A helical minibinder against a Leeia MmcQ/YjbR family protein

A tryptophan on a loop is the landmark of this site on the MmcQ/YjbR family DNA-binding protein from Leeia. Beside it lies a mostly hydrophobic patch of strand and loop residues, bordered by lysines and arginines. The binder is an acidic miniprotein of 90 residues. All structures and binding outcomes here come from computation, and none has been checked by experiment.

Target sequence: MNIHRLLAHCRTLPGVQEDVKWGNAHCCMVAEKLFAIIRLDERGQPQAAMSIKVDSHRFLELSDLPGIQPAPYLARNHWLLLEADCVLPDEEVEALISRSWHLIASRLPKRQRETLGLA

Starting binder: DDEEEEEEEDDKEDKYEELLFRLIALYEELAEDFPDFAPLFKRFMEDVGEGKLDEEEYEEVVKELKKSKPNKIAKQFLEALEEMYELDQQ

Here is the predicted structure of the unmutated complex.
Amino acid sequence: MNIHRLLAHCRTLPGVQEDVKWGNAHCCMVAEKLFAIIRLDERGQPQAAMSIKVDSHRFLELSDLPGIQPAPYLARNHWLLLEADCVLPDEEVEALISRSWHLIASRLPKRQRETLGLA
Amino acid sequence: DDEEEEEEEDDKEDKYEELLFRLIALYEELAEDFPDFAPLFKRFMEDVGEGKLDEEEYEEVVKELKKSKPNKIAKQFLEALEEMYELDQQ
Repeated sequence: MNIHRLLAHCRTLPGVQEDVKWGNAHCCMVAEKLFAIIRLDERGQPQAAMSIKVDSHRFLELSDLPGIQPAPYLARNHWLLLEADCVLPDEEVEALISRSWHLIASRLPKRQRETLGLA
Repeated sequence: DDEEEEEEEDDKEDKYEELLFRLIALYEELAEDFPDFAPLFKRFMEDVGEGKLDEEEYEEVVKELKKSKPNKIAKQFLEALEEMYELDQQ
């Protein structure tokens, strides 16, 4: 997993905002709502692990893959933790990140969805 | 206008998810500093993650954190807990 490549992908998504929260979490957001979270090490550098939201109907199949597990305590909200040894190539993780963004953005008020180019 | 009510419900779900991520981040720091709390926090967090806010466990966690010499991490954890409890009561 190339965490810097995955972060660069987050930055391509419409309306993305980034912030470091709680002292140790690099948060990727749209309209202030989380769609991807990366833990930081003691030096403030991103660790090779990312939490994202996935479709409910894909949650079980994805969580069974090597290097992927339900995000701790957030399984019922369909968040996954993708670890450094995630079996998926970075290209497929990028697609999942885009889908996470879409799941969050599609729930926004109509005005905000239109600003982002969603119906 | 109907969208304003749906927005408020979606906002509460998103806030609840943010609070859980905040609690997890703070718990990892807190559990390392206070190993005697780790089983209690783990049990509470597991129940919360399954949609079950057990009031006895919540009160126990709050009580234990207030007995400890409060530090910045413990205070932030208590604040997030109280926010989550208030949100759950709505």

The binder's first helix makes most of the contacts. Its early acidic residues face the target's Lys33, Lys53, Arg107 and Arg113, and further along its Phe21 sits among the target's Trp22, Ile37, Ser51, Leu74 and Trp79. The second helix touches the target's Tyr73. Every mutation is in the binder, and each mutant is built on the running best and compared with it.

Mutant 1. If Glu6Gln is tested, it should come out ahead of the running best in predicted binding. Neither side chain makes a lasting contact from this spot on the first helix. Elsewhere, binder Glu7 gains a salt bridge to target Arg113, binder Phe21 reaches target Leu34, and binder Ala25 forms a backbone hydrogen bond with target Asn24. Any benefit seems indirect, perhaps from easing repulsion in a very acidic stretch. Gln6 is carried forward.

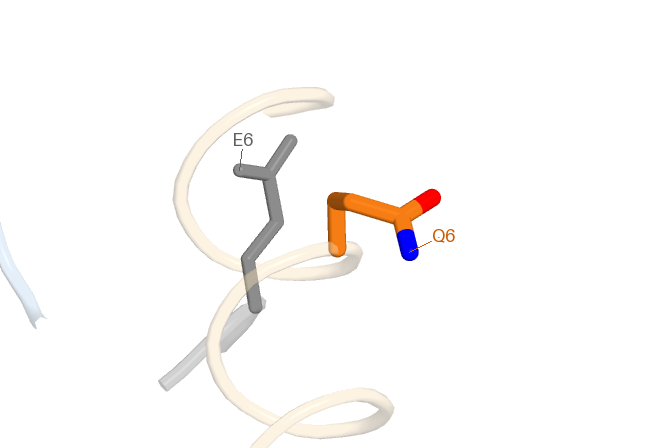
Glu6Gln, with the old side chain in gray and the new in orange; target residues, blue in these close-ups, are too distant to appear here. These views use one predicted model apiece and draw its polar contacts as dashes; the text goes by what most predictions agree on, which may be fewer bonds.

Mutant 2. Introduce Glu13Gly with Glu28Asp and what you get is a decline in predicted binding. Glycine gives up the salt bridges to target Lys53 and Arg107, and binder Asp10 loses its salt bridge and backbone hydrogen bond to that arginine too. Asp28 preserves the glutamate's pairing with target Arg39. I suspect the glycine, which also tends to loosen helices, but the two mutations are not separated. Both are dropped.

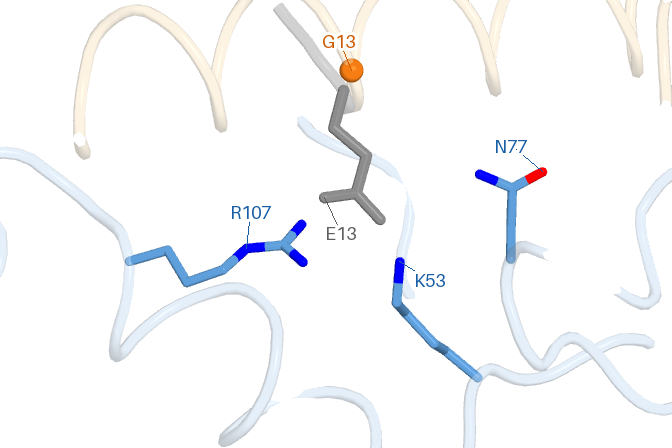
Glu13Gly, shown with target Lys53, Asn77 and Arg107.

Mutant 3. Introducing Glu3Arg and Ala25Gly sharply decreases the predicted affinity. Arginine cannot keep the salt bridge that Glu3 makes with target Arg113, and binder Glu7 and Asp11 lose their salt bridges as well. At the other end of the helix, Gly25 only grazes target Trp22 and lacks the alanine's backbone hydrogen bond to target Asn24. Either mutation could be costly, and neither is kept.

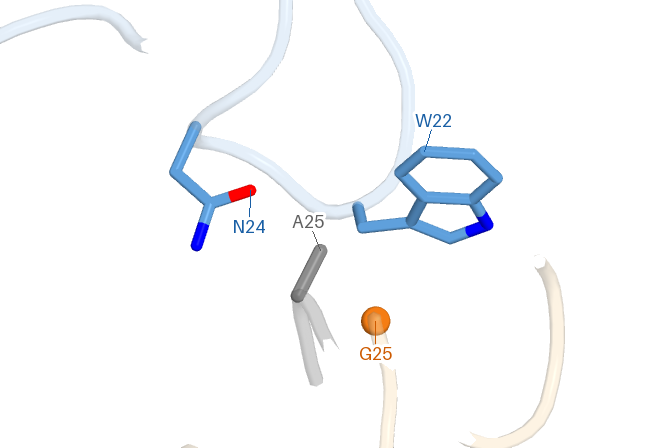
Ala25Gly, shown with target Trp22 and Asn24.

Mutant 4. For Lys42Gln, the affinity forecast is a decline from the running best. This position on the second helix only brushes target Tyr73, whichever residue it holds, so the contacts offer no explanation. Lys42 stays.

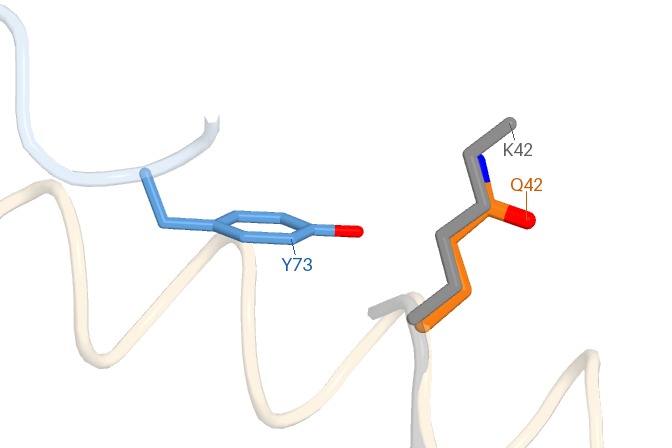
Lys42Gln, shown with target Tyr73.

Mutant 5. If Ala25Phe is tested, it should bind better than the running best, going by the prediction. The alanine's packing extends only to target Trp22. The phenyl ring also lies against the target's Asn24, Ala25, Ile37 and Arg39, and the backbone hydrogen bond to Asn24 survives. Binder Glu18 slips off Trp22, but the ring appears to fill space that a methyl group leaves empty. Phe25 joins the running best.

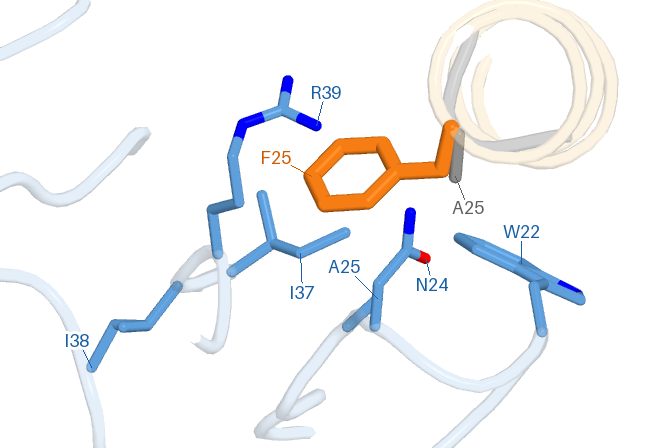
Ala25Phe, shown with target Trp22, Asn24, Ala25, Ile37, Ile38 and Arg39.

Mutant 6. Introduce Phe21Tyr and you get weaker modelled binding. The tyrosine has the same neighbours as the phenylalanine: target Trp22, Leu34, Ile37, Ser51, Leu74 and Trp79. Its hydroxyl finds no hydrogen bond there, and binder Phe25 and Glu29 lose theirs to target Asn24. A polar tip in this largely hydrophobic pocket probably costs desolvation and may nudge the helix. Phe21 is retained.

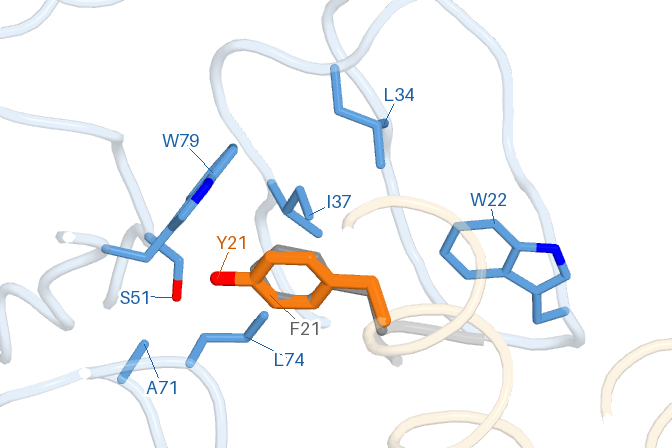
Phe21Tyr, shown with target Trp22, Leu34, Ile37, Ser51, Leu74 and Trp79.

Mutant 7. Introducing Asp10Ser lowers the computed affinity. The aspartate rests against target Arg107, holding it with a salt bridge and a backbone hydrogen bond. Serine keeps the backbone bond and makes a hydrogen bond of its own, but the charge pairing and packing go. A neutral hydroxyl seems a poor substitute for the carboxylate here, and Asp10 remains.

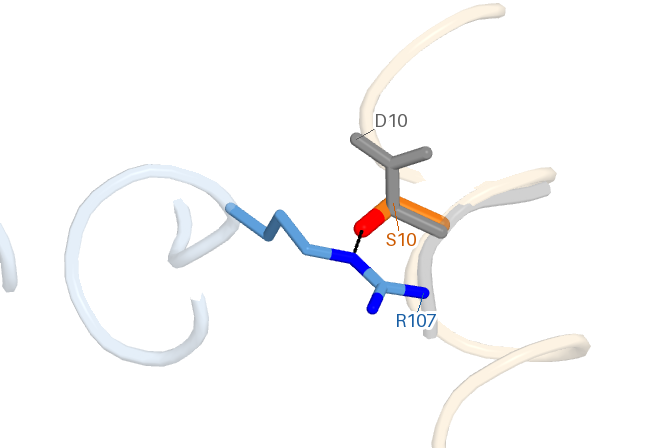
Asp10Ser, shown with target Arg107.

Mutant 8. For Glu17Leu with Phe25Ile, the forecast is a steep drop in affinity. Glu17 forms a salt bridge with target Lys53 and hydrogen bonds with target Asn77 and Trp79, whereas leucine merely leans on Asn77. Ile25 still meets the target's Trp22, Ala25 and Arg39, but loses Asn24 and Ile37. With two parts of the interface thinned at once, this mutant cannot apportion the blame. It is set aside.

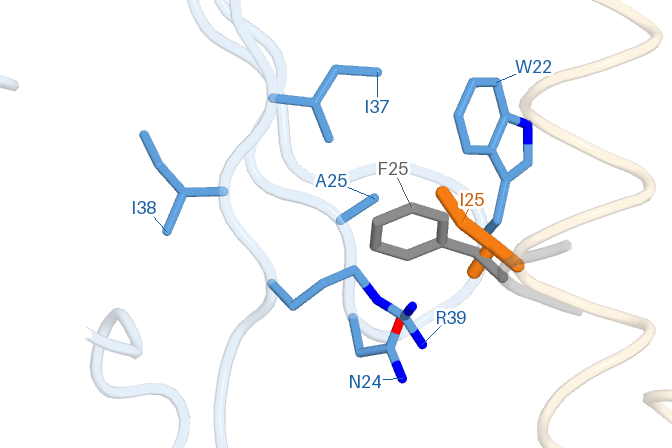
Phe25Ile, shown with target Trp22, Asn24, Ala25, Ile37, Ile38 and Arg39.

Mutant 9. If Gly49Ala is tested, its predicted binding should come out about level with the running best. The glycine, on the second helix, sits at the fringe of target Tyr73 and Arg76, and the added methyl settles against the tyrosine. That small peripheral contact apparently counts for little, so Gly49 stays.

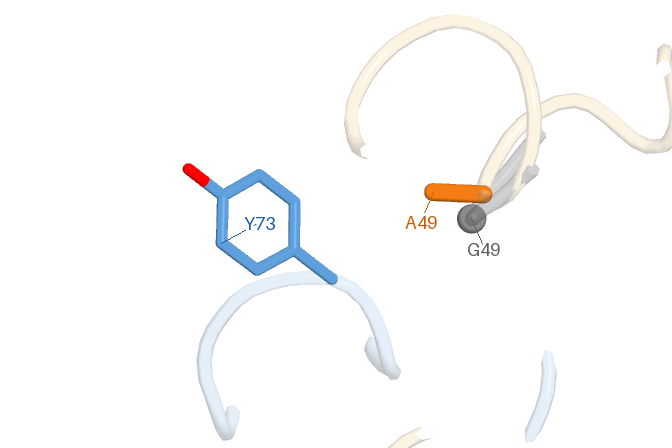
Gly49Ala, shown with target Tyr73.

Mutant 10. Introduce Glu17Arg and the result is a large decline in predicted binding. The glutamate's links to target Lys53, Asn77 and Trp79 vanish, and a positive charge now sits close to target Lys53 and Arg107. Binder Asp10 also loses its backbone hydrogen bond to Arg107. Repulsion is the likely culprit, though this does not show that the position needs an acid. The arginine is discarded.

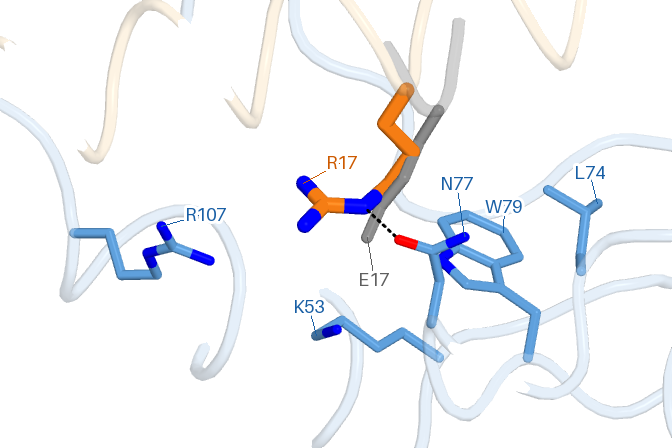
Glu17Arg, shown with target Lys53, Leu74, Asn77, Trp79 and Arg107.

Mutant 11. Introducing Glu29Gln raises the predicted affinity. The glutamate already hydrogen bonds to target Asn24. Glutamine keeps that bond, nestles against the asparagine and adds a hydrogen bond to the backbone of target Trp22. An amide can donate as well as accept, which plausibly suits this loop better than a carboxylate does. Gln29 is carried forward.

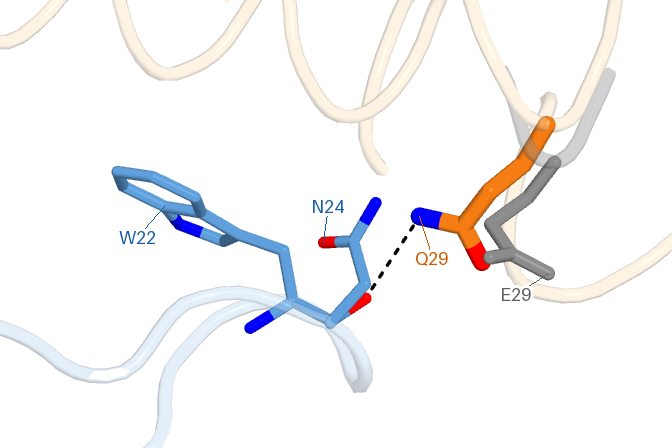
Glu29Gln, shown with target Trp22 and Asn24.

Mutant 12. The affinity forecast for Glu7Lys with Phe25Val is far below the running best. Glu7 lies against target Pro109, hydrogen bonds to the backbone of target Lys110 and pairs with target Arg113, while lysine just skims the proline. The salt bridges from binder Glu3 and Asp11 also go. Val25 falls short of target Asn24 and Ile37. Charge reversal and loss of the ring may both contribute, and neither mutation is adopted.

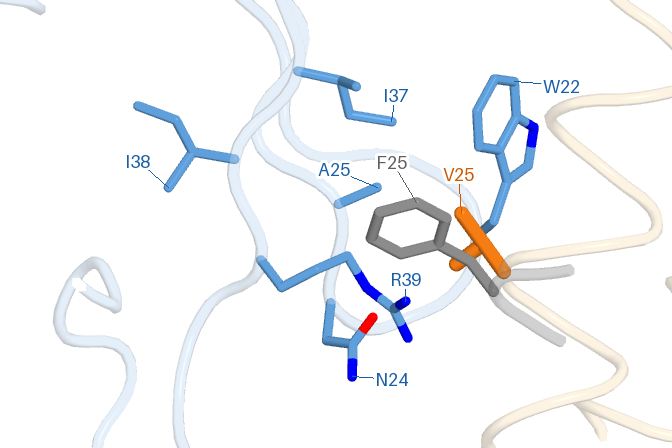
Phe25Val, shown with target Trp22, Asn24, Ala25, Ile37, Ile38 and Arg39.

Mutant 13. If Glu18Gln is tested, it is expected to bind less well than the running best. Both side chains rest on target Leu34, though in the mutant binder Glu17 stops packing against target Asn77 and binder Phe21 leaves target Ser51. Glu18 pairs with target Lys21 in some of the other models, so its charge may help, but the direct contacts do not settle the matter. Glu18 stays.

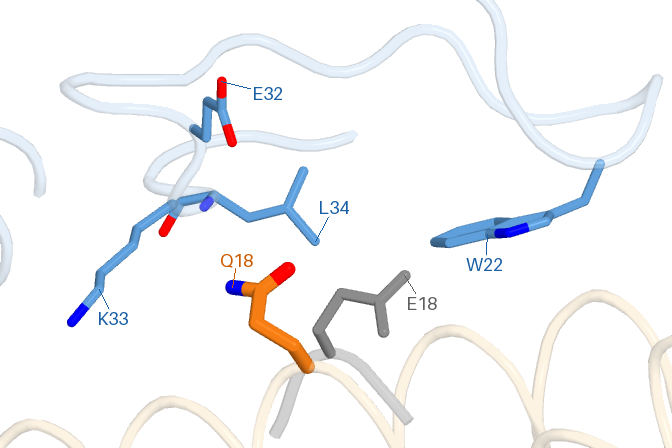
Glu18Gln, shown with target Trp22, Glu32, Lys33 and Leu34.

Mutant 14. Introduce Asp14Ala and you get no real shift in predicted binding. Alanine still touches target Lys33 but forfeits the salt bridges to it and to target Arg107. Binder Asp10, Asp11 and Glu13 serve the same basic patch, which may make this acid redundant, and alanine's liking for helices could offset the loss. The running best keeps Asp14.

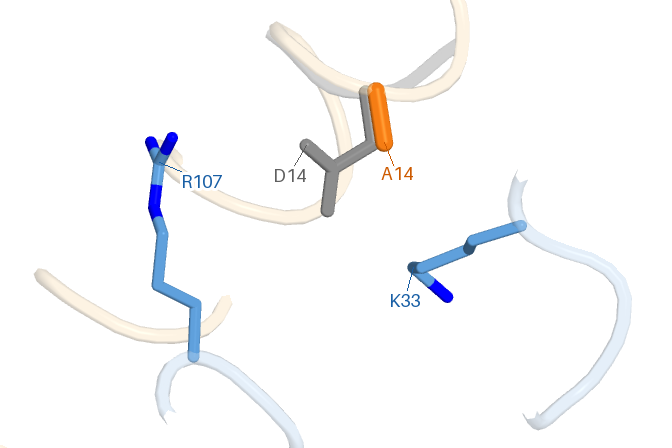
Asp14Ala, shown with target Lys33 and Arg107.

Mutant 15. Introducing Phe25Ile on its own greatly decreases the modelled affinity. Isoleucine holds on to target Trp22 and Arg39 but loses the target's Asn24, Ala25 and Ile37, and binder Gln29 comes away from Asn24 too. Hydrophobicity alone is evidently not enough: a short, branched side chain seems unable to span the surface the flat ring covers. This mutation could by itself account for the drop in mutant 8. Phe25 remains.

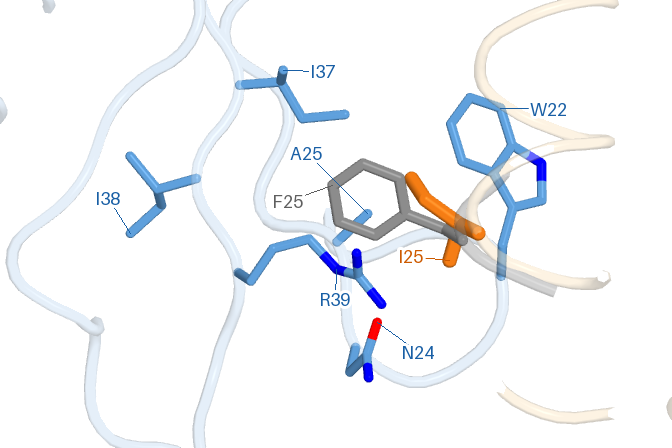
Phe25Ile, shown with target Trp22, Asn24, Ala25, Ile37, Ile38 and Arg39.

Mutant 16. For Glu17Val with Glu28Asp, the affinity forecast is an improvement over the running best. Valine gives up the salt bridge to target Lys53 and the hydrogen bonds to target Asn77 and Trp79, yet still fits against Leu74, Asn77 and Trp79. Binder Glu13 now hydrogen bonds to Asn77, and binder Phe25 reaches target Ile38. Asp28 keeps the salt bridge to target Arg39 with less packing. A compact nonpolar group may spare the cost of partly burying a charge, but neither mutation is tried alone, so the credit belongs to the pair. Both are carried forward.

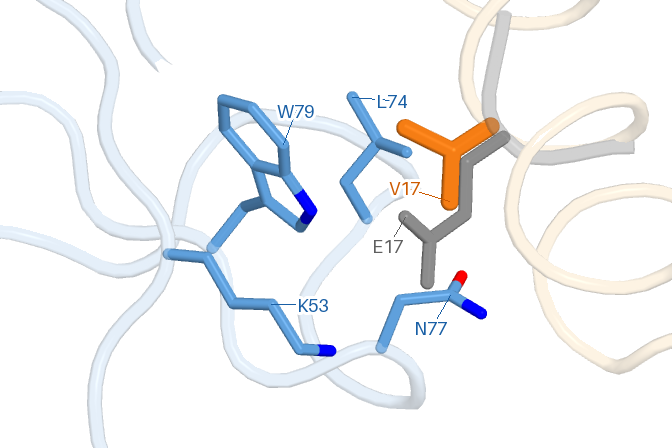
Glu17Val, shown with target Lys53, Leu74, Asn77 and Trp79.

Mutant 17. If Leu20His is tested, it should fall behind the running best in predicted binding. Both residues lie against target Leu74, with no contact gained or lost. The more polar imidazole is presumably a poorer partner for a leucine, and Leu20 is kept.

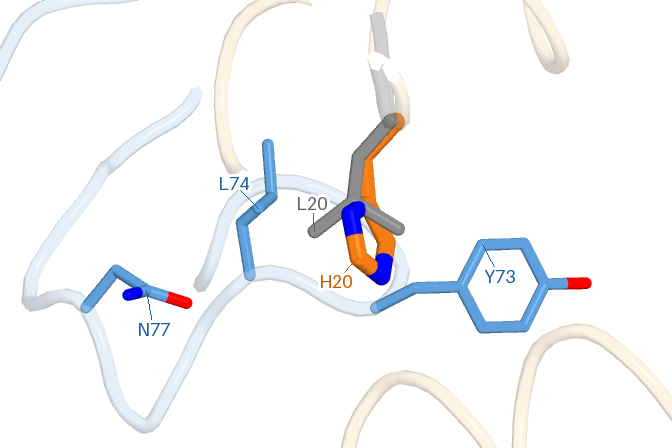
Leu20His, shown with target Tyr73, Leu74 and Asn77.

Mutant 18. Introduce Asp47Lys and computed binding hardly moves. Neither residue engages the target from this position on the second helix, which is probably why even a charge reversal is tolerated. Asp47 stays.

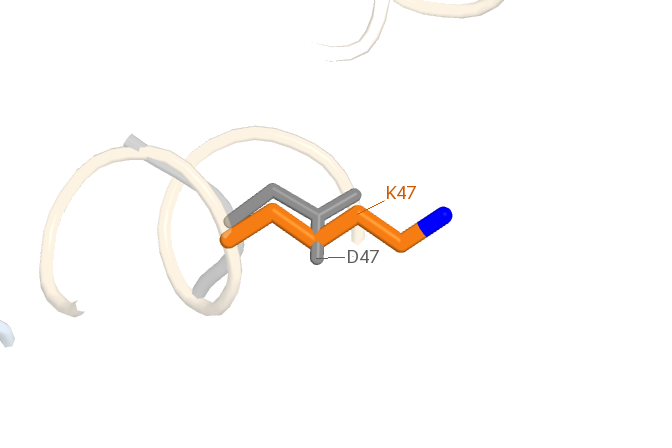
Asp47Lys, with no target residue near enough to draw.

Mutant 19. Introducing Arg43Lys leaves the predicted affinity essentially unchanged. The swap conserves charge at a second-helix position with no stable target contact. Binder Phe25 loses touch with target Ile38, at no apparent cost. Arg43 is retained.

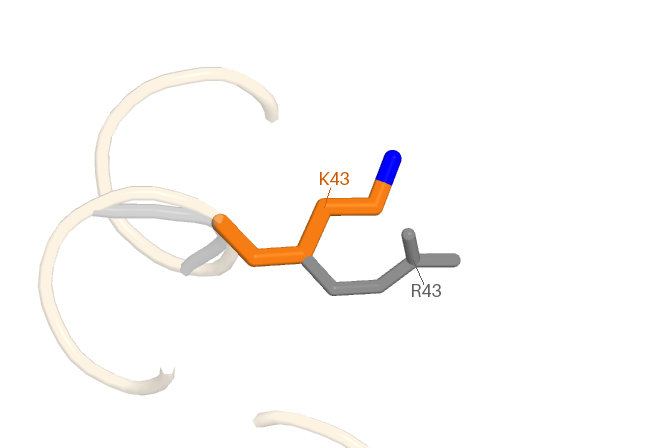
Arg43Lys, with no target residue close enough to be shown.

The best design overall is mutant 16, which carries Glu6Gln, Glu17Val, Ala25Phe, Glu28Asp and Glu29Gln. It is predicted to bind far better than the starting design, and its interface is modelled with confidence.

Final binder: DDEEEQEEEDDKEDKYVELLFRLIFLYDQLAEDFPDFAPLFKRFMEDVGEGKLDEEEYEEVVKELKKSKPNKIAKQFLEALEEMYELDQQ

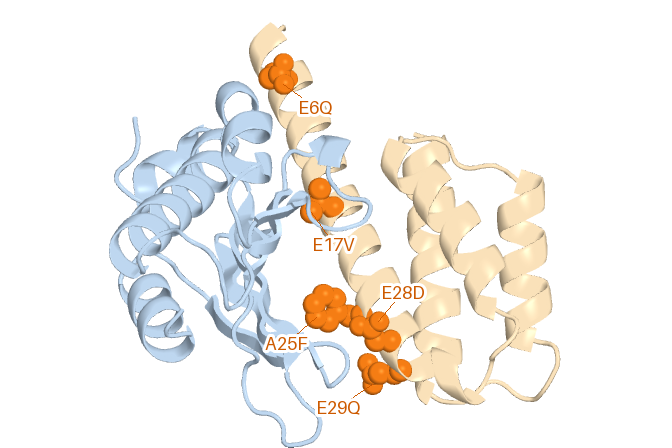
The final complex, with the target in pale blue, the binder in pale orange and the side chains that differ from the start as orange spheres.

For this target, the predictions favor one long helix with a nonpolar centre and an acidic beginning. Binder Phe21 sits in the pocket formed by target Leu34, Ile37, Leu74 and Trp79, and binder Phe25 spreads from target Trp22 to Ile37 and Arg39. Binder Leu20 covers target Leu74, with Val17 alongside, although the valine's benefit is seen only together with Asp28, the partner of target Arg39. At binder position 29, an amide is preferred for hydrogen bonding to the target's Trp22 backbone and Asn24.

The target's basic border calls for acids, most clearly binder Asp10 against Arg107, and glutamate is also preferred to glutamine at binder position 18. The case for binder Glu3, Glu7 and Glu13 rests on double mutants alone. Not every acid is needed: Asp14 can give way to alanine, and glutamine does better at position 6. The second helix tolerates the changes tried at 43, 47 and 49, though Lys42 is best left alone. In the binder, the predictions argue against a positive charge at 17, polar groups at 20 or on the ring at 21, and a small or branched side chain in place of the phenylalanine at 25.